Scientist: How does a binder cover greasy and aromatic side chains while also satisfying the charges beside them? That is the problem this site poses on RsfS, a ribosomal silencing factor from Gammaproteobacteria.

The target sequence is: MLREELKDFLADKADDMKAENIQIINVEGKSNVTDFMIVCTGTSKRHVASIAEHASEEVKKMGMDPLAMDGEEQGEWVILDMGTSMLHVMQEEQRELYQLEKLWG

The starting 63-residue minibinder is: MDKEEEQELLELFDRLYEGVNSEARFRSGLAIIEGVADIDERIRDYGLKELRVTYKRKRKARR

Backbone model:
Amino acid sequence: MLREELKDFLADKADDMKAENIQIINVEGKSNVTDFMIVCTGTSKRHVASIAEHASEEVKKMGMDPLAMDGEEQGEWVILDMGTSMLHVMQEEQRELYQLEKLWG
Amino acid sequence: MDKEEEQELLELFDRLYEGVNSEARFRSGLAIIEGVADIDERIRDYGLKELRVTYKRKRKARR
């Protein structure tokens, strides 16, 4: 899967699980680490974890292997690291605290 | 960026340093700091350096 398609795929899988406020942020040319960040919001710890778990399962079905997933047990801010794209699933409190989309304007 | 916004950004960086205890968090923190718009590059460089130093220290402490 091409990196441009992966970011859209991750957003679509988050939407499957009813994630809120899904945004794709392009950091290509700004970051040496990744190209896209997909940020979305879950309404509970379980919902946040479920969104991330679903996305992880779906990329694996497509033959991809996530580099890491962090924060699933806490369910406050889960990161699914795919290398060229990173999915951030956050509870509303964490989303407001960090306001990532505002910083990257 | 005004001084209030700069202070909020520095507080965000401090939270990134506090939470950097895995490679995923480290890579995420780097990308976040690298991607901030309208920032003094000296502040960005400081944040990137602090994140790297903090992560290295935490990895050694966990061994």

Colleague: Its first helix lies against the target's helical L97, Y98 and L103, while its second meets the strands bearing D70, W77, I79 and D81, and the loop around V33. All structures and binding effects here are modeled estimates, with no experimental test behind them.

Scientist: What does R27A/E34M do in the second helix?

Colleague: Predicted affinity falls sharply, and the model cannot place the binder reliably. Binder R27 had a salt bridge to target D81 and a hydrogen bond to the G83 backbone, while binder E34 hydrogen-bonded to target S31 and the N32 backbone. Neither new side chain can replace those bonds, so either loss could be responsible.

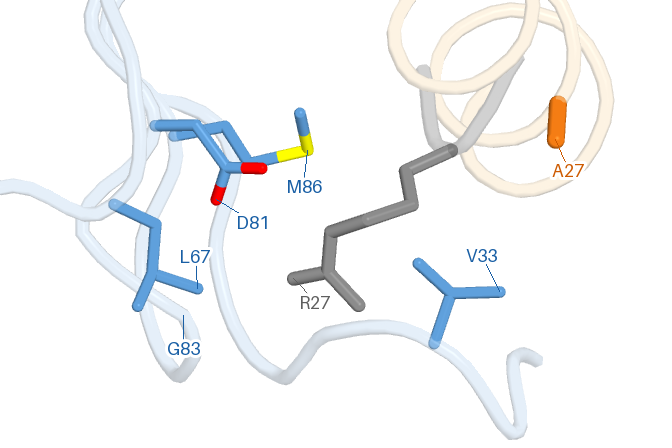
R27A on the earlier pose near target V33, D81 and G83, with the old side chain gray, the new one orange and target residues blue. In every panel, a dashed line is a polar contact in that particular model; some don't hold up in repeat predictions, and the text doesn't count them.

Scientist: And A24H/A31L, in the same helix?

Colleague: Predicted affinity is lower. Binder H24 gains a hydrogen bond to target D81, and binder L31 reaches beyond target V33 to T34 and M37. However, contacts with target L103 and Y98 are lost along the first helix, so the added bulk may disturb the fit elsewhere.

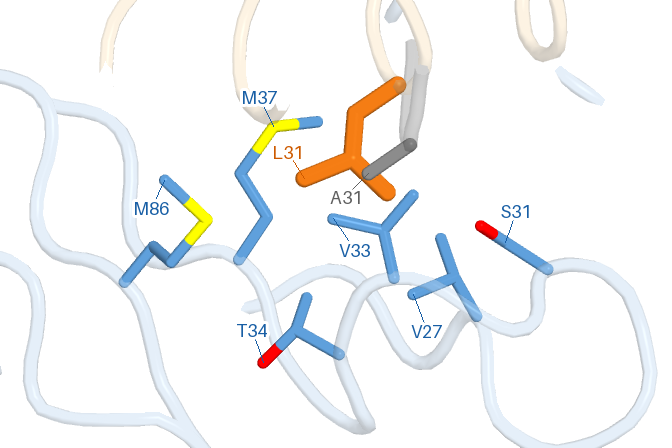
A31L near target V33, T34 and M37.

Scientist: How does L16D/L30F/A31S fare?

Colleague: It is far less likely to bind, by the model, and has no dependable placement. Binder L16, in the first helix, grazed target W77 and Y98, while binder L30 and A31 touched target V33. A charge beside those aromatic rings could be costly, as could the bulkier phenylalanine.

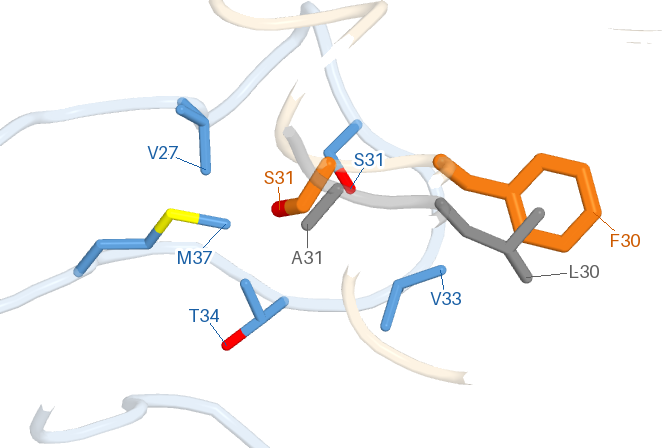
A31S and L30F on the earlier pose near target S31, V33 and T34.

Scientist: What about A31S alone?

Colleague: Predicted affinity is about the same. Serine touches target V33 as alanine did, which suggests the previous loss comes mainly from the other two changes. The starting design remains the current lead.

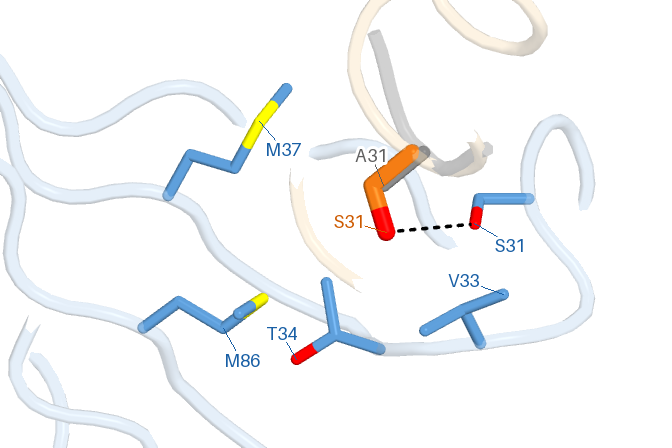
A31S near target V33, T34 and M37.

Scientist: Suppose the step is L9Q/L16N/R25H.

Colleague: That is computed to be strongly unfavorable, and the complex becomes uncertain. Binder L9 and L16 turn polar where they faced greasy target residues, including L103 and W77. Binder R25, in the second helix, had paired with target D70 and bonded to the W77 backbone, and a shorter, mostly neutral histidine is probably a poor substitute.

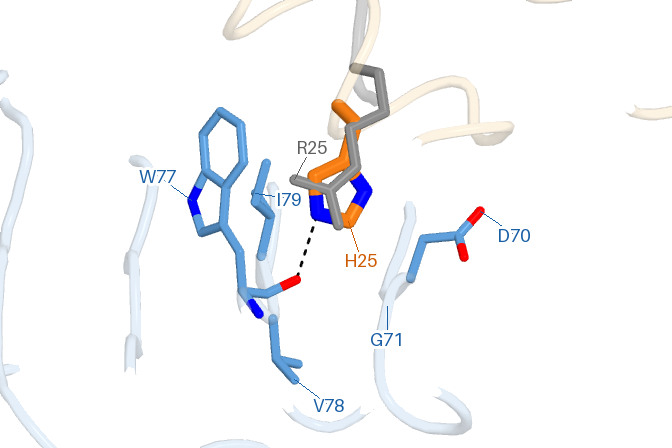
R25H near target D70, W77 and I79.

Scientist: What happens with S28R?

Colleague: Predicted affinity decreases. The small serine in the second helix sat against target M86, whereas arginine finds no lasting partner. The binder moves, and its R25 loses hold of target W77. I infer that a long, charged side chain fits poorly here.

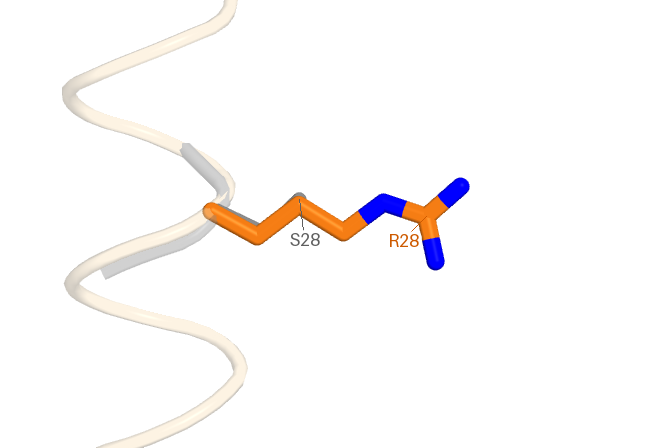
S28R with the old binder laid onto the new pose and no target residue close enough to draw.

Scientist: And E23P/G35S, at opposite ends of the second helix?

Colleague: Predicted affinity increases, making this the current lead. Binder S35 touches target V27 and hydrogen-bonds to W104, which glycine only brushed, although binder I32 gives up its W104 contacts. Binder position 23 stays off the target, but proline often suits the start of a helix. Either change could help.

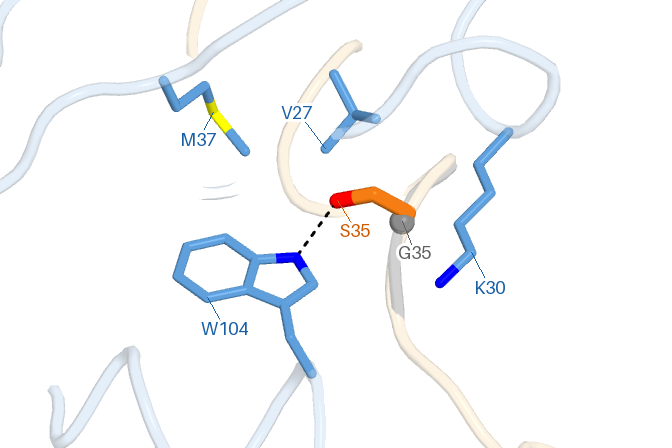
G35S near target V27, K30 and W104.

Scientist: What does R15L do in the first helix?

Colleague: Predicted affinity hardly moves, so the current lead stays. Leucine rests against target L97 and Y98 just as arginine did, suggesting that this contact relies on the hydrocarbon portion and can do without the charge.

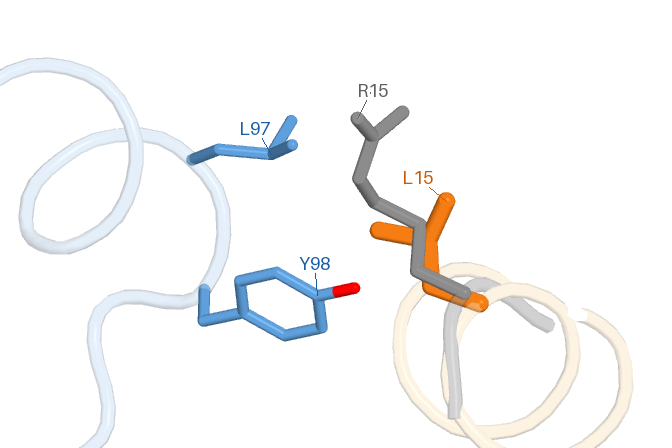
R15L beside target L97 and Y98.

Scientist: How about L12V/A24Q/R25A?

Colleague: The variant is less likely to bind, by the model. It settles in a different position, with none of the new residues consistently touching the target. Binder L12 had reached target Y98, L100 and L103, and binder R25 supplied the bridge to target D70. Shortening both plausibly removes support from both helices.

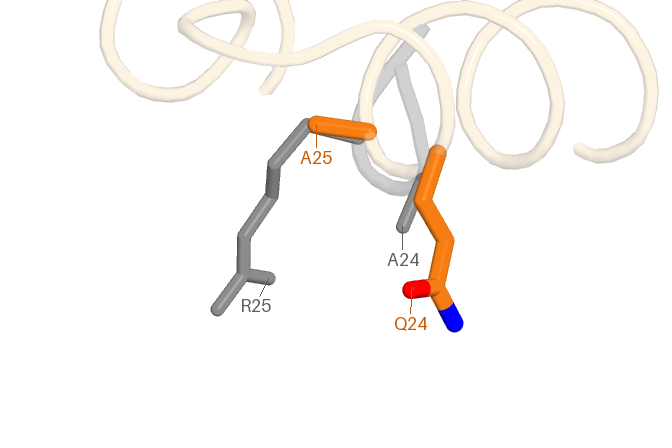
R25A and A24Q with the old binder laid onto the new pose and no target residue close enough to draw.

Scientist: And L12Q/R15H/R25K?

Colleague: Predicted affinity is lower than for the current lead. Binder K25 preserves the bonds to target D70 and W77, and binder H15 still meets target L97 and Y98. Binder Q12, though, only skims the patch that leucine covered, so a polar group there is the likeliest cause.

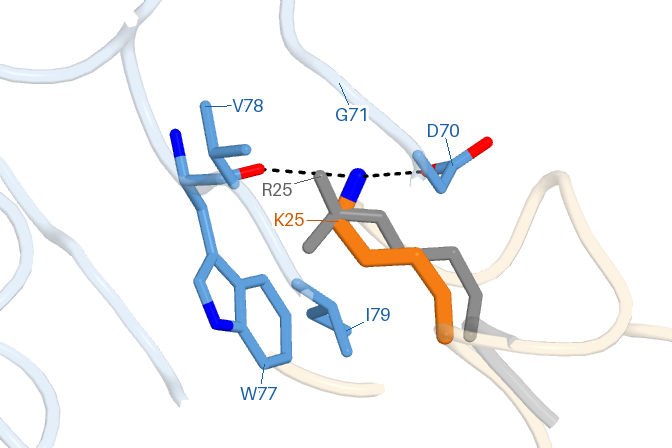
R25K near target D70, W77 and I79.

Scientist: What comes of R27Y/E34T?

Colleague: There is a large drop in predicted affinity. Binder T34 keeps a hydrogen bond to target S31 but loses the one to N32. Binder Y27 makes only glancing contacts, giving up the target D81 salt bridge and the bonds to the V33 and G83 backbone. That points toward the arginine, without isolating it.

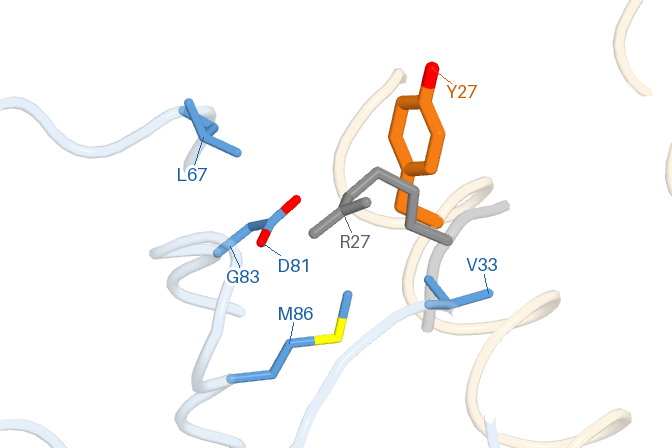
R27Y near target V33, D81 and G83.

Scientist: What about S35Y/A37Y, where the second helix runs into a loop?

Colleague: The pair is computed to be very unfavorable. Binder Y35 reaches target I25, V27 and K30 but forfeits the W104 hydrogen bond. Binder Y37 loses alanine's backbone bond to target L103 and its contact with W104. Two large rings may prevent the close approach those bonds need.

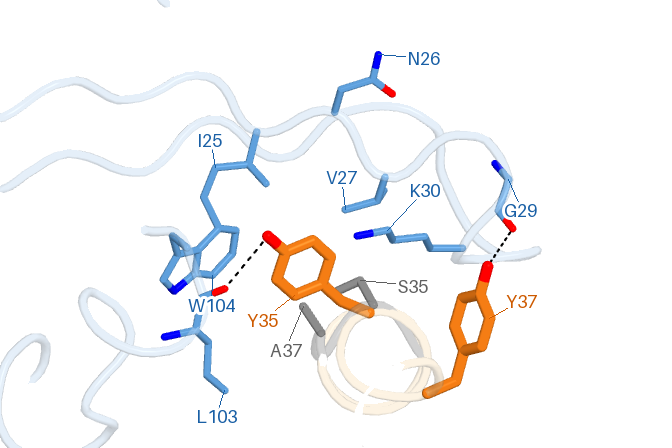
S35Y and A37Y near target V27, K30, L103 and W104.

Scientist: How does L12I/R15L/G29F compare?

Colleague: Predicted affinity is higher, and all three changes enter the current lead. Binder F29, in the second helix, lays an aromatic ring against target W77, where glycine offered nothing. Binder I12 keeps only target L103, and binder L15 still covers L97 and Y98. Since R15L alone was neutral, F29 is an appealing explanation, though L12I may contribute.

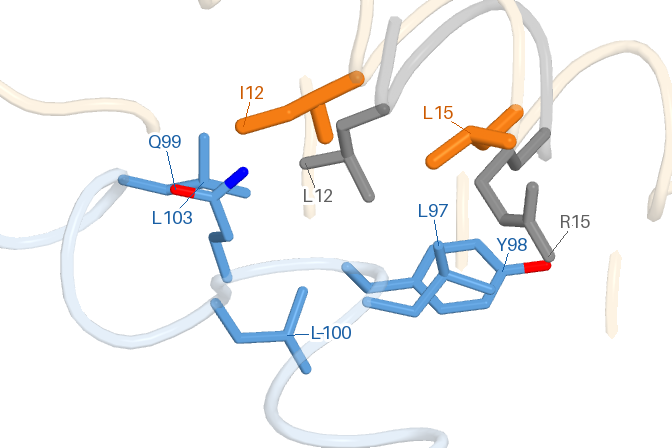
L12I and R15L near target L97, Y98 and L103.

Scientist: And R27A/I32F?

Colleague: By the model, binding is much less likely, and no trustworthy arrangement emerges. The bridge from binder R27 to target D81 is removed again, this time with binder E34 intact. Phenylalanine might also crowd the space binder I32 filled against target M37 and W77.

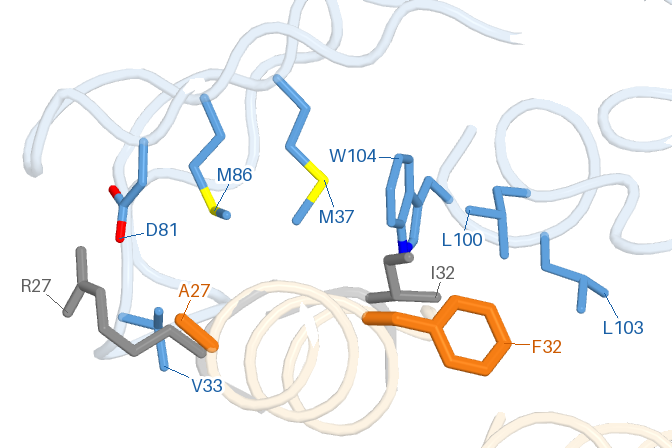
R27A and I32F on the earlier pose near target M37, D81 and W104.

Scientist: What does A24V/S28A/L30V give?

Colleague: Predicted affinity rises, and this becomes the current lead. Binder V24 sits firmly against target A68, D70 and I79, which alanine only grazed. Binder A28 adds target M86 to its I79 contact, and binder V30 keeps target V33. Compact nonpolar groups seem to suit this face, though the credit cannot be divided.

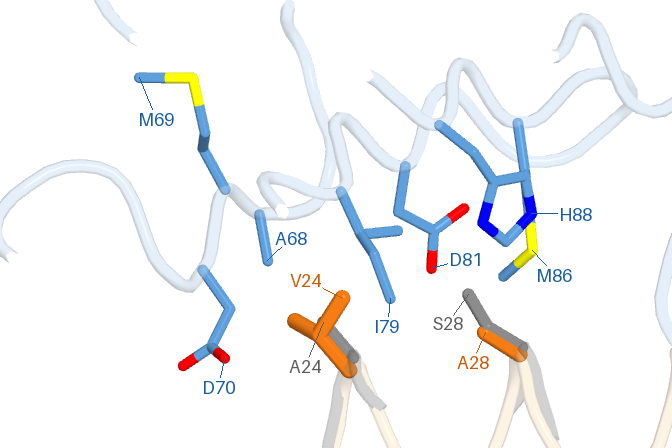
A24V and S28A near target A68, D70, I79 and M86.

Scientist: What if the step is A28F/E34R?

Colleague: Predicted affinity goes down. Binder F28 reaches widely, including target M37, W77, H88 and W104, but neighboring binder residues lose contact with target I79, V33 and M37. Binder R34 also abandons the bonds to target S31 and N32. Crowding, the lost bonds or both may outweigh the ring's new contacts.

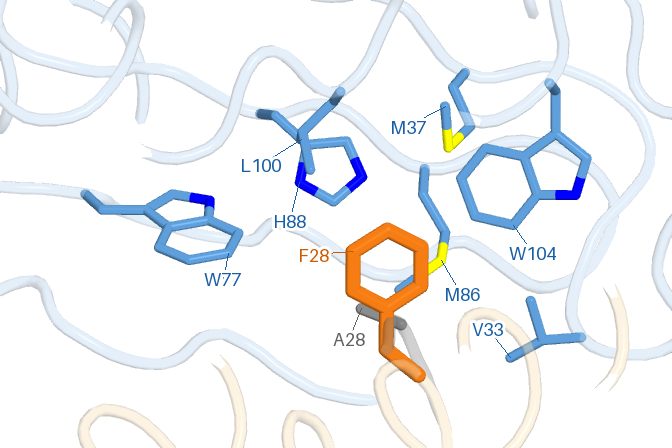
A28F among target M37, W77, M86 and W104.

Scientist: And L9A, in the first helix?

Colleague: It is computed to be favorable, so it joins the current lead. Binder position 9 only brushes target L103 with either side chain, and the contacts do not explain the gain.

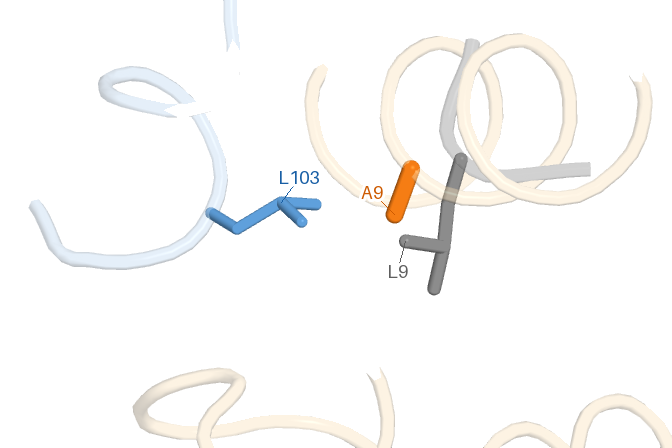
L9A beside target L103.

Scientist: Which design comes out best overall?

Colleague: That one, carrying L9A/L12I/R15L/E23P/A24V/S28A/G29F/L30V/G35S. Its predicted affinity is far higher than at the start, and the interface is modeled with confidence.

Its sequence is: MDKEEEQEALEIFDLLYEGVNSPVRFRAFVAIIESVADIDERIRDYGLKELRVTYKRKRKARR

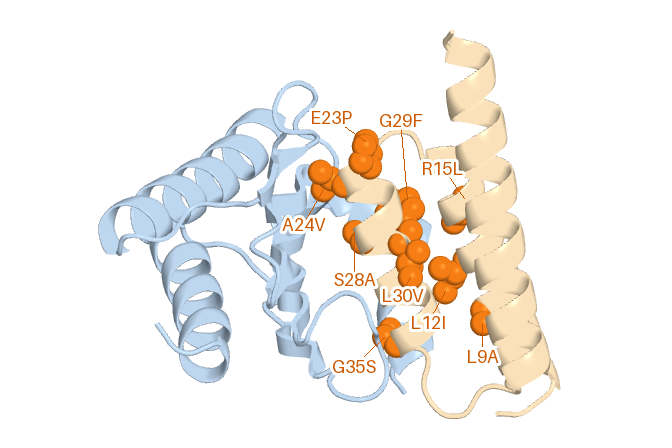
The final complex, with the target pale blue, the binder pale orange and side chains that differ from the start as orange spheres.

Scientist: So what does this target want from a binder?

Colleague: The predictions favor a nonpolar center with polar anchors around it. Binder R25 and R27 supply positive charges for target D70 and D81, and binder E34 bonds to the loop at target S31 and N32. Small binder residues, S35 and A37, bond to target W104 and L103.

For the center, they favor compact nonpolar residues at binder positions 24, 28 and 30, and a small one at 31. Binder F29 and I32 cover target W77, with I32 also meeting M37. Along the first helix, binder I12, L15 and L16 cover target L103, L97 and Y98, while alanine is preferred at 9.

They argue against removing the anchors, putting polar groups at binder 12 or 16, and adding bulk at 28, 35 or 37. Most of that evidence comes from combined changes, so the overall pattern is firmer than the verdict on any one position.